# Side-chain preferences of a nanobody against a bacterial DUF3768 domain-containing protein

The target, a bacterial DUF3768 domain-containing protein, had the sequence: MLTTHNPAKIAALNDAARKSFSGCRVYMTPGVQALYQTQAIAARVQAYDDFNQRNDPYGEHDFGSFEFCGETIFWKIEYYDLDFQMHSLDPSDPDITARVLTIMLGHEY

The starting binder, a nanobody (VHH) of 122 residues, had the sequence: QVQLQESGGGLVQPGGSLRLSCAASGFTFGGFDMSWVRQAPGEGREWVSSIKGYSGATIYADSVKGRFTIARDNVKNTLYLLMDSLKSDDTAVYYCAKGAGGGIDIDFYSYWGQGTQVTVSS

Predicted starting complex, target first:
Amino acid sequence: MLTTHNPAKIAALNDAARKSFSGCRVYMTPGVQALYQTQAIAARVQAYDDFNQRNDPYGEHDFGSFEFCGETIFWKIEYYDLDFQMHSLDPSDPDITARVLTIMLGHEY
Amino acid sequence: QVQLQESGGGLVQPGGSLRLSCAASGFTFGGFDMSWVRQAPGEGREWVSSIKGYSGATIYADSVKGRFTIARDNVKNTLYLLMDSLKSDDTAVYYCAKGAGGGIDIDFYSYWGQGTQVTVSS
């Protein structure tokens, strides 16, 4: 079966951005900041590797969740054009895509 | 605020067809993955189908694959479920839901509609 969607390339770009916090803007919501554990939470996001067919069915590695000190933490990568006016036309092309990584409490999303 | 309103349910004979709609408001609809979830009488909620935000990629539960089609209209902010070849096991309340990342784990879905009843009986 042939596909025209390249989730493996998107996942690789997302993994690189998430693991390094380079090549994306990183934002933590006020709820996450109020836990006063931002460095530990960021480290957990960077180390995240719990992708499976249930939580990542499209294979893009653009979302994950974990438990931290009794709270559910979500992280998500979103794809914008370089001017942040619209979504990116091609998330697999870093020359036209700005990535934003948001770290939030589960109930904030 | 986020609001989701399902419609289009009803009584249908086995083998019949229905189209469900979910009108969405209060968020940038095209940027979010959307899902259909159903709950049969006396049972837990069962994920049915999801559609990714801007790409429109779709996934289906094995129980509906080949019979149901999920679609979205990002101009009208409306999610659809086209149901064909309906069976008695498809009898349930059908909910549309907004999820954080569009996975099939419905515990992560943050907003739900009120549901629309689908009844398949002769």

The site combined target strand residues, including F63, S65, F74 and K76, with loop residues such as R54, P57, Y58, E60, D62 and Y109. In the starting complex, the binder's CDR2 loop lay against target Y58 and the acidic E60 and D62, while CDR3 met R54 and the aromatic F63, F74 and Y109. Numbering runs sequentially along each chain and follows no antibody scheme.

All structures and binding effects described here were predicted by computation, and none was measured. Each mutant was built on the current lead, initially the starting nanobody, and compared with it.

## 1. G103L

The CDR3 swap G103L gave a predicted loss and was dropped. The glycine had only grazed target R54, N55 and P57, and the leucine mutant could not be placed reliably on the target. The loop may have needed glycine's small size or backbone freedom, but there were no dependable new contacts against which to check this.

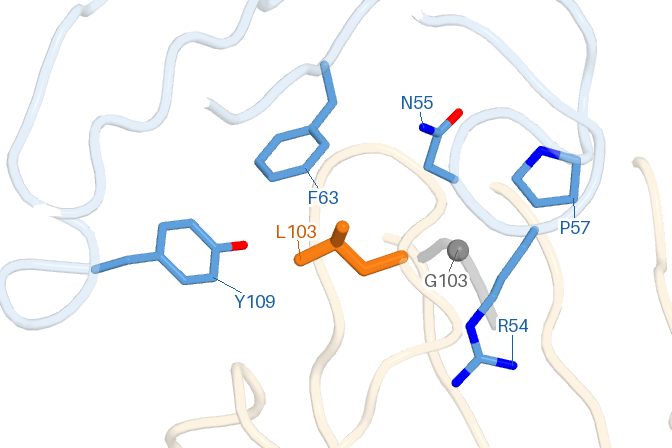
G103L is shown with target R54, N55, P57, F63 and Y109, with the old residue gray, the new one orange and the target's residues blue. Here and below, any dashes link polar atoms that lie close in one sampled model; only those that persist from model to model count as bonds in the text.

## 2. T58S

Computed binding stayed about level with T58S in CDR2, so the current lead was kept. The threonine had made marginal contact with target Y58, and serine made no consistent contact at all. The methyl group that distinguishes them apparently contributed little.

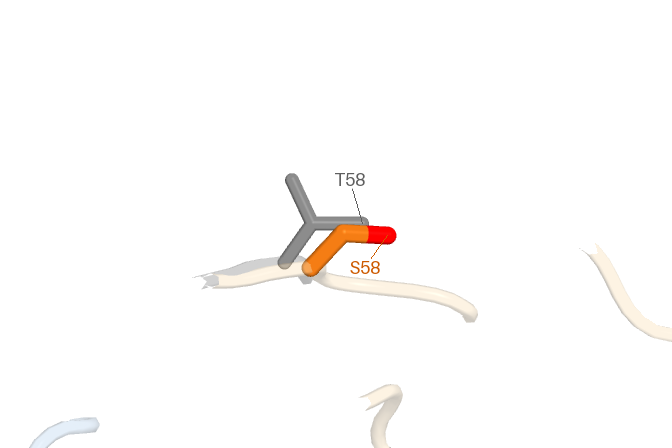
T58S is shown with no target residue close enough to be drawn.

## 3. G101Y

G101Y, in CDR3, was computed to be neutral and was not retained. Where glycine had brushed target F63, K76 and Y109, tyrosine lay against N55, P57 and F63 and hydrogen-bonded to the R54 backbone. The backbone of binder G102 gained a hydrogen bond to target Y58, but binder K52 and I104 lost their backbone bonds to target Y58 and R54, respectively. These gains and losses may have cancelled.

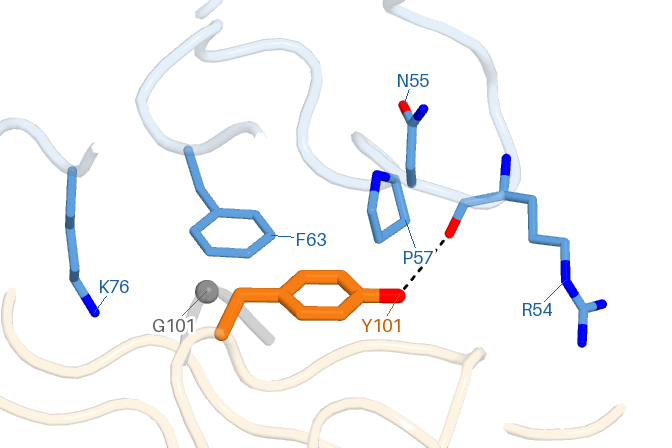
G101Y is shown among target R54, N55, P57, F63 and K76.

## 4. A100P/S110K

Predicted affinity was higher for the CDR3 mutant A100P/S110K, which became the current lead. Proline preserved alanine's contacts with target F63, F74 and Y109 and its backbone hydrogen bond to K76, though not that to Y109. Lysine kept serine's interactions with target Y109 and also hydrogen-bonded to the H107 backbone. Elsewhere, binder Y54 met target Y79, and binder K98 and Y111 engaged target Y109.

Proline may have stiffened the loop against the aromatic surface while lysine supplied a longer-reaching hydrogen-bond donor. Neither swap was made alone, so the credit could not be divided.

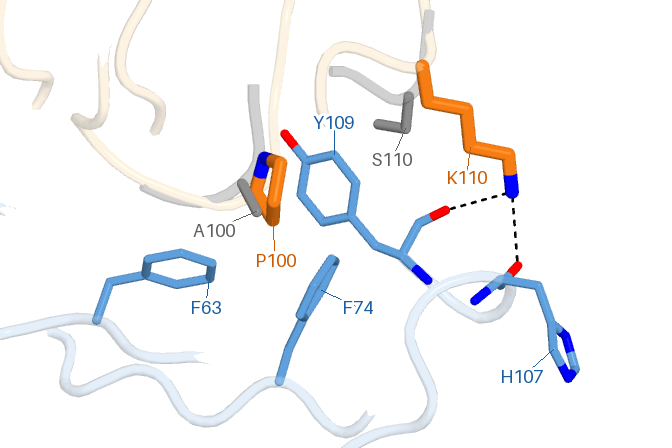
A100P/S110K is shown with target F63, F74, H107 and Y109.

## 5. K110Y

K110Y left predicted affinity essentially unchanged, and lysine was kept. Tyrosine gave up the hydrogen bonds to the target backbone at H107 and Y109, resting instead against F74, G106 and Y109. A salt bridge between binder D105 and target R54 also disappeared. Aromatic packing seemed able to compensate, suggesting that position 110 did not require a positive charge.

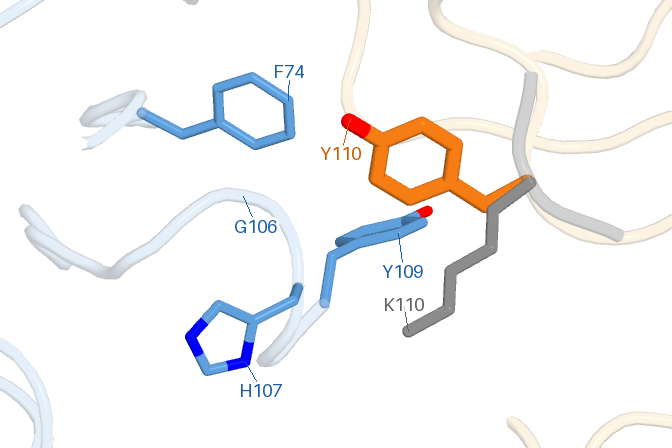
K110Y is shown beside target F74, G106, H107 and Y109.

## 6. Y54N/I59N

The CDR2 pair Y54N/I59N was computed to be unfavorable and was discarded. Binder N54 still touched target Y79 and added P91, whereas N59 kept target Y58 but lost P57. Binder S55 gained a hydrogen bond to target E60. Both swaps replaced nonpolar surface with a polar amide, which plausibly weakened packing, although their separate costs were unknown.

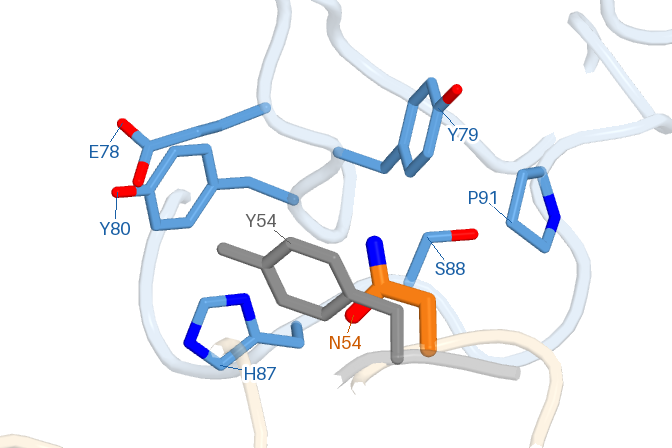
Y54N is shown with target E78, Y79, Y80, H87, S88 and P91.

## 7. G101P

With G101P, computed binding went down, and the current lead stood. Glycine had scarcely reached target F63, while proline contacted F63, K76 and Y109, and binder I104 gained contact with target P57. However, binder P100 lost its packing against target F63 and F74, and binder K98 lost its hydrogen bond to target Y109. A rigid residue here probably made its own contacts at the expense of its neighbor's fit.

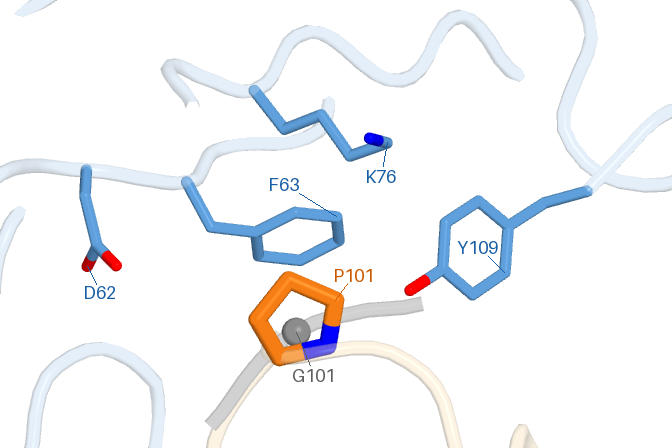
G101P is shown near target D62, F63, K76 and Y109.

## 8. G31I

The CDR1 swap G31I brought no appreciable predicted change and was set aside. Glycine had no persistent partner, whereas isoleucine reached target H87. The salt bridge from binder D105 to target R54 was lost, so the added contact was perhaps either offset or worth little.

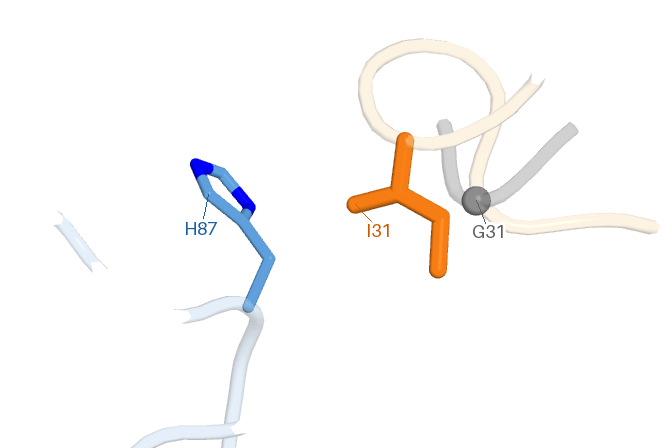
G31I is shown next to target H87.

## 9. I104G

Predicted affinity was lower for I104G in CDR3, and isoleucine stayed. It had rested against target R54, with a hydrogen bond joining their backbones, while glycine retained only a faint contact. Binder Y54 also left target Y79, binder K98 and G99 lost hydrogen bonds to target Y109, and binder K52 came close to the similarly charged target K76. Such scattered changes suggested that the branched side chain had helped to set both loop shape and binder orientation.

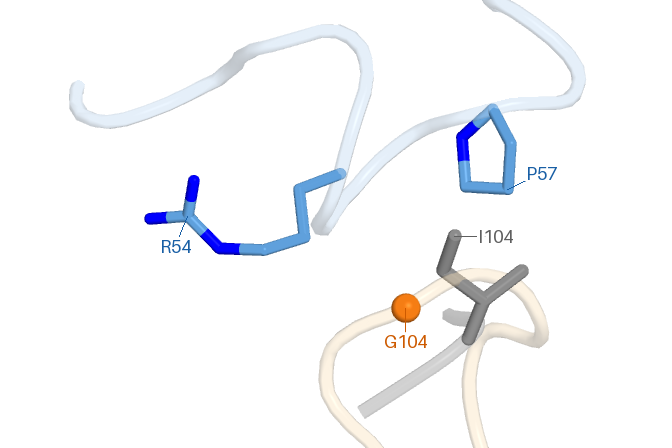
I104G is shown with target R54 and P57.

## 10. K52R

K52R, in CDR2, produced a predicted gain and joined A100P/S110K in the current lead. Lysine had lain against target Y58 and E60 and formed a salt bridge with D62. Arginine preserved all of this and formed a salt bridge with E60 as well. Its broad guanidinium group can donate hydrogen bonds in several directions, which probably suited the neighboring carboxylates better than lysine's compact amino group.

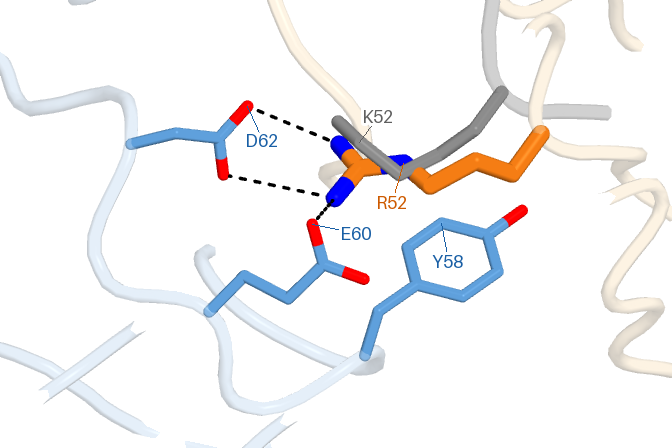
K52R is shown with target Y58, E60 and D62.

## 11. R52W

R52W caused a large predicted loss and was rejected. Arginine had paired with target E60 and D62, whereas the tryptophan mutant yielded no trustworthy bound arrangement. A bulky, uncharged indole cannot form those salt bridges and may also have fitted poorly, although its actual contacts remained uncertain.

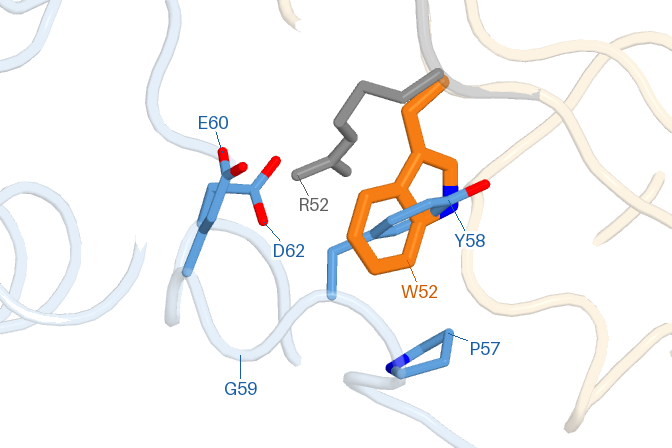
R52W, laid onto the earlier design's pose, is shown with target P57, Y58, G59, E60 and D62.

## 12. G99P

Computed binding went up sharply with the CDR3 swap G99P, and this mutant became the current lead. Glycine's backbone had hydrogen-bonded to target Y109, which proline only skimmed. Nearby, binder K98 exchanged a side-chain hydrogen bond to target Y109 for one through its own backbone. Binder K110 also bonded to that tyrosine through its backbone and settled against target H107, while binder F108 lost contact with target F63.

Proline's own contacts did not explain so large an effect. One reading was that consecutive prolines at 99 and 100 held CDR3 in a shape that presented its other residues well.

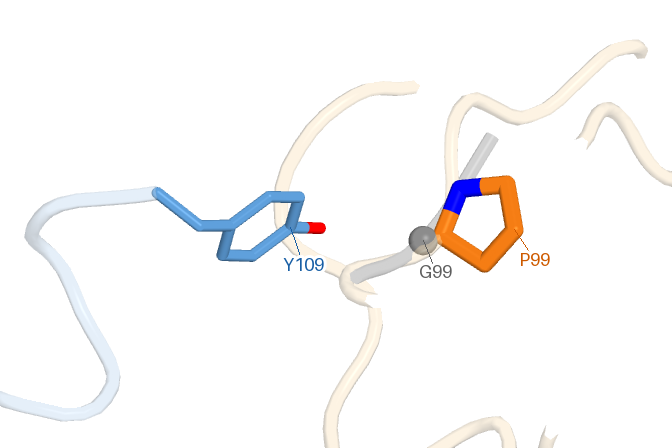
G99P is shown beside target Y109.

## 13. F108L

F108L, in CDR3, was neither a predicted gain nor a loss, and phenylalanine remained. The ring had contacted target S65 and F74, while leucine reached only F74. Hydrophobic contact with F74 thus appeared sufficient, without an aromatic ring on the binder's side.

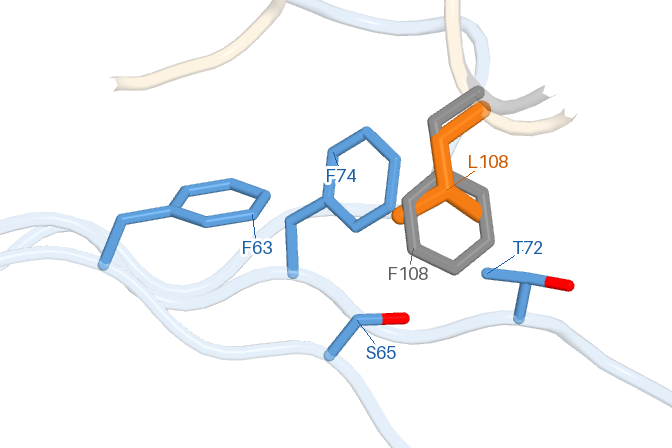
F108L is shown with target F63, S65, T72 and F74.

## 14. I59R/Y111N

A predicted loss followed I59R/Y111N, which spanned CDR2 and CDR3, and neither swap was carried forward. Arginine maintained isoleucine's contacts with target P57 and Y58 and added a hydrogen bond to the P57 backbone. Asparagine still touched target Y109 but bonded through its own backbone, where tyrosine had used its side chain. Binder K110 lost its hydrogen bond to the target H107 backbone. That loss or poorer nonpolar packing could have been responsible, but neither swap could be singled out.

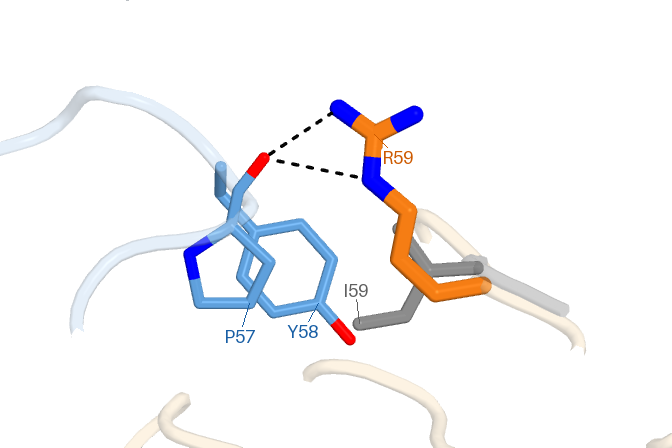
I59R is shown against target P57 and Y58.

## 15. Y54V

Predicted affinity held steady with Y54V in CDR2, which was not adopted. Tyrosine had leaned on target Y79 and P91, and valine met H87 instead. This part of the target seemed to offer alternative resting places for side chains of quite different size.

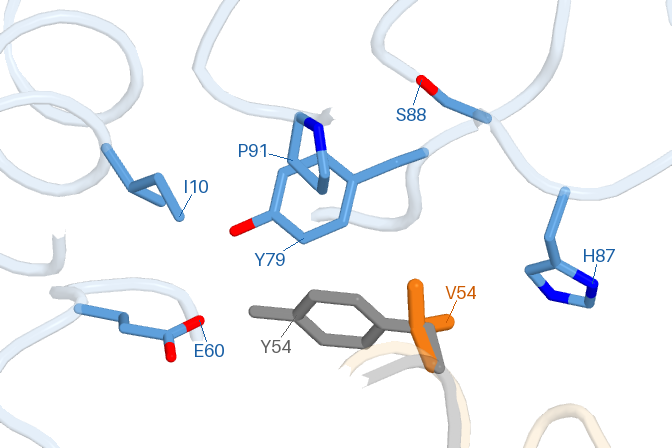
Y54V is shown among target I10, E60, Y79, H87, S88 and P91.

## 16. I51F/F108L

The combination I51F/F108L was computed to be about neutral, leaving the current lead in place. At CDR2 position 51, phenylalanine was as marginal to target Y58 as isoleucine had been. Binder L108 again kept target F74 and lost S65, and binder Y54 gained contact with target E60. Since F108L alone had been neutral, I51F probably had little effect either.

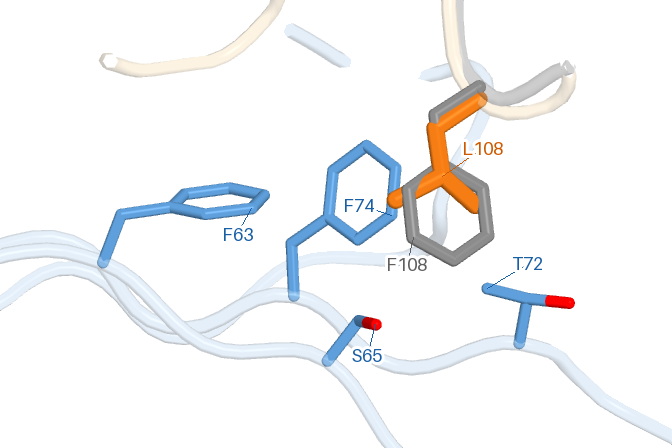
The F108L swap of this pair is shown with target F63, S65, T72 and F74.

## 17. R52Y

R52Y was computed to be strongly unfavorable, and arginine was retained. Tyrosine kept the contacts with target Y58 and E60, hydrogen-bonded to E60 and D62, and bonded to Y58 through its backbone. It therefore reached the same partners as arginine, but without salt bridges. Together with the lysine and tryptophan results, this implied that the acidic loop favored a positive charge, for which neutral hydrogen bonds were a poor substitute.

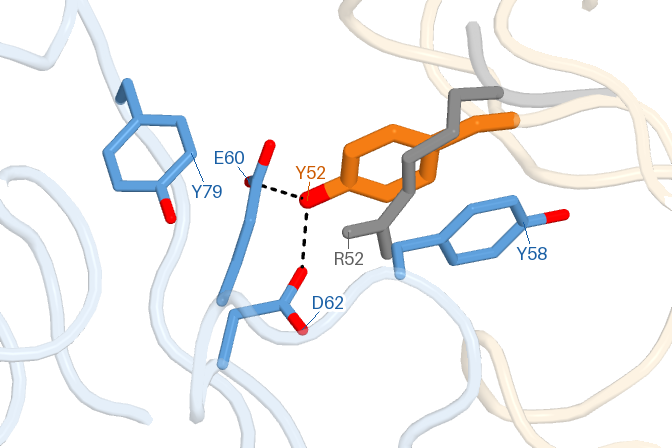
R52Y is shown with target Y58, E60, D62 and Y79.

## The final design and the target's preferences

The best design of the series carried K52R/G99P/A100P/S110K. Its predicted affinity was much higher than that of the starting nanobody, and its interface was modelled with confidence.

Its sequence was: QVQLQESGGGLVQPGGSLRLSCAASGFTFGGFDMSWVRQAPGEGREWVSSIRGYSGATIYADSVKGRFTIARDNVKNTLYLLMDSLKSDDTAVYYCAKPPGGGIDIDFYKYWGQGTQVTVSS

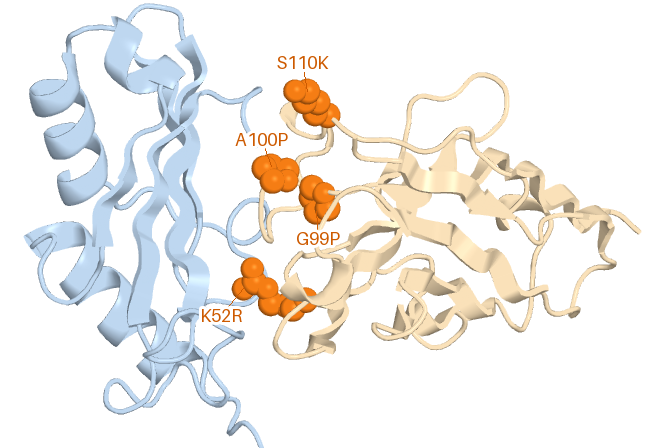
The whole final complex is shown with the target pale blue, the binder pale orange and the side chains that differ from the start as orange spheres.

In CDR2, the predictions favored a positive side chain at binder position 52, preferably arginine, facing target E60 and D62. Binder A57 and I59 supplied nonpolar contact with target Y58. Both mutants with a polar residue at 59 gave predicted losses, though each included another swap.

In CDR3, the predictions favored proline at 99, on a background of P100 and K110, which had been introduced together. Binder P100 covered target F63, F74 and Y109, binder K98, K110 and Y111 hydrogen-bonded to target Y109, and the branched binder I104 lay against target R54. There was latitude for leucine at binder position 108, tyrosine at 110 and, in CDR2, valine at 54.

The swaps to avoid, by these predictions, were above all neutral aromatics at binder position 52, followed by proline at 101, leucine at 103 and glycine at 104. Extra contacts alone did not reliably raise computed binding. The favored binder placed a positive charge at the target's acidic loop and a CDR3, probably stiffened at 99 and 100, over its aromatic surface.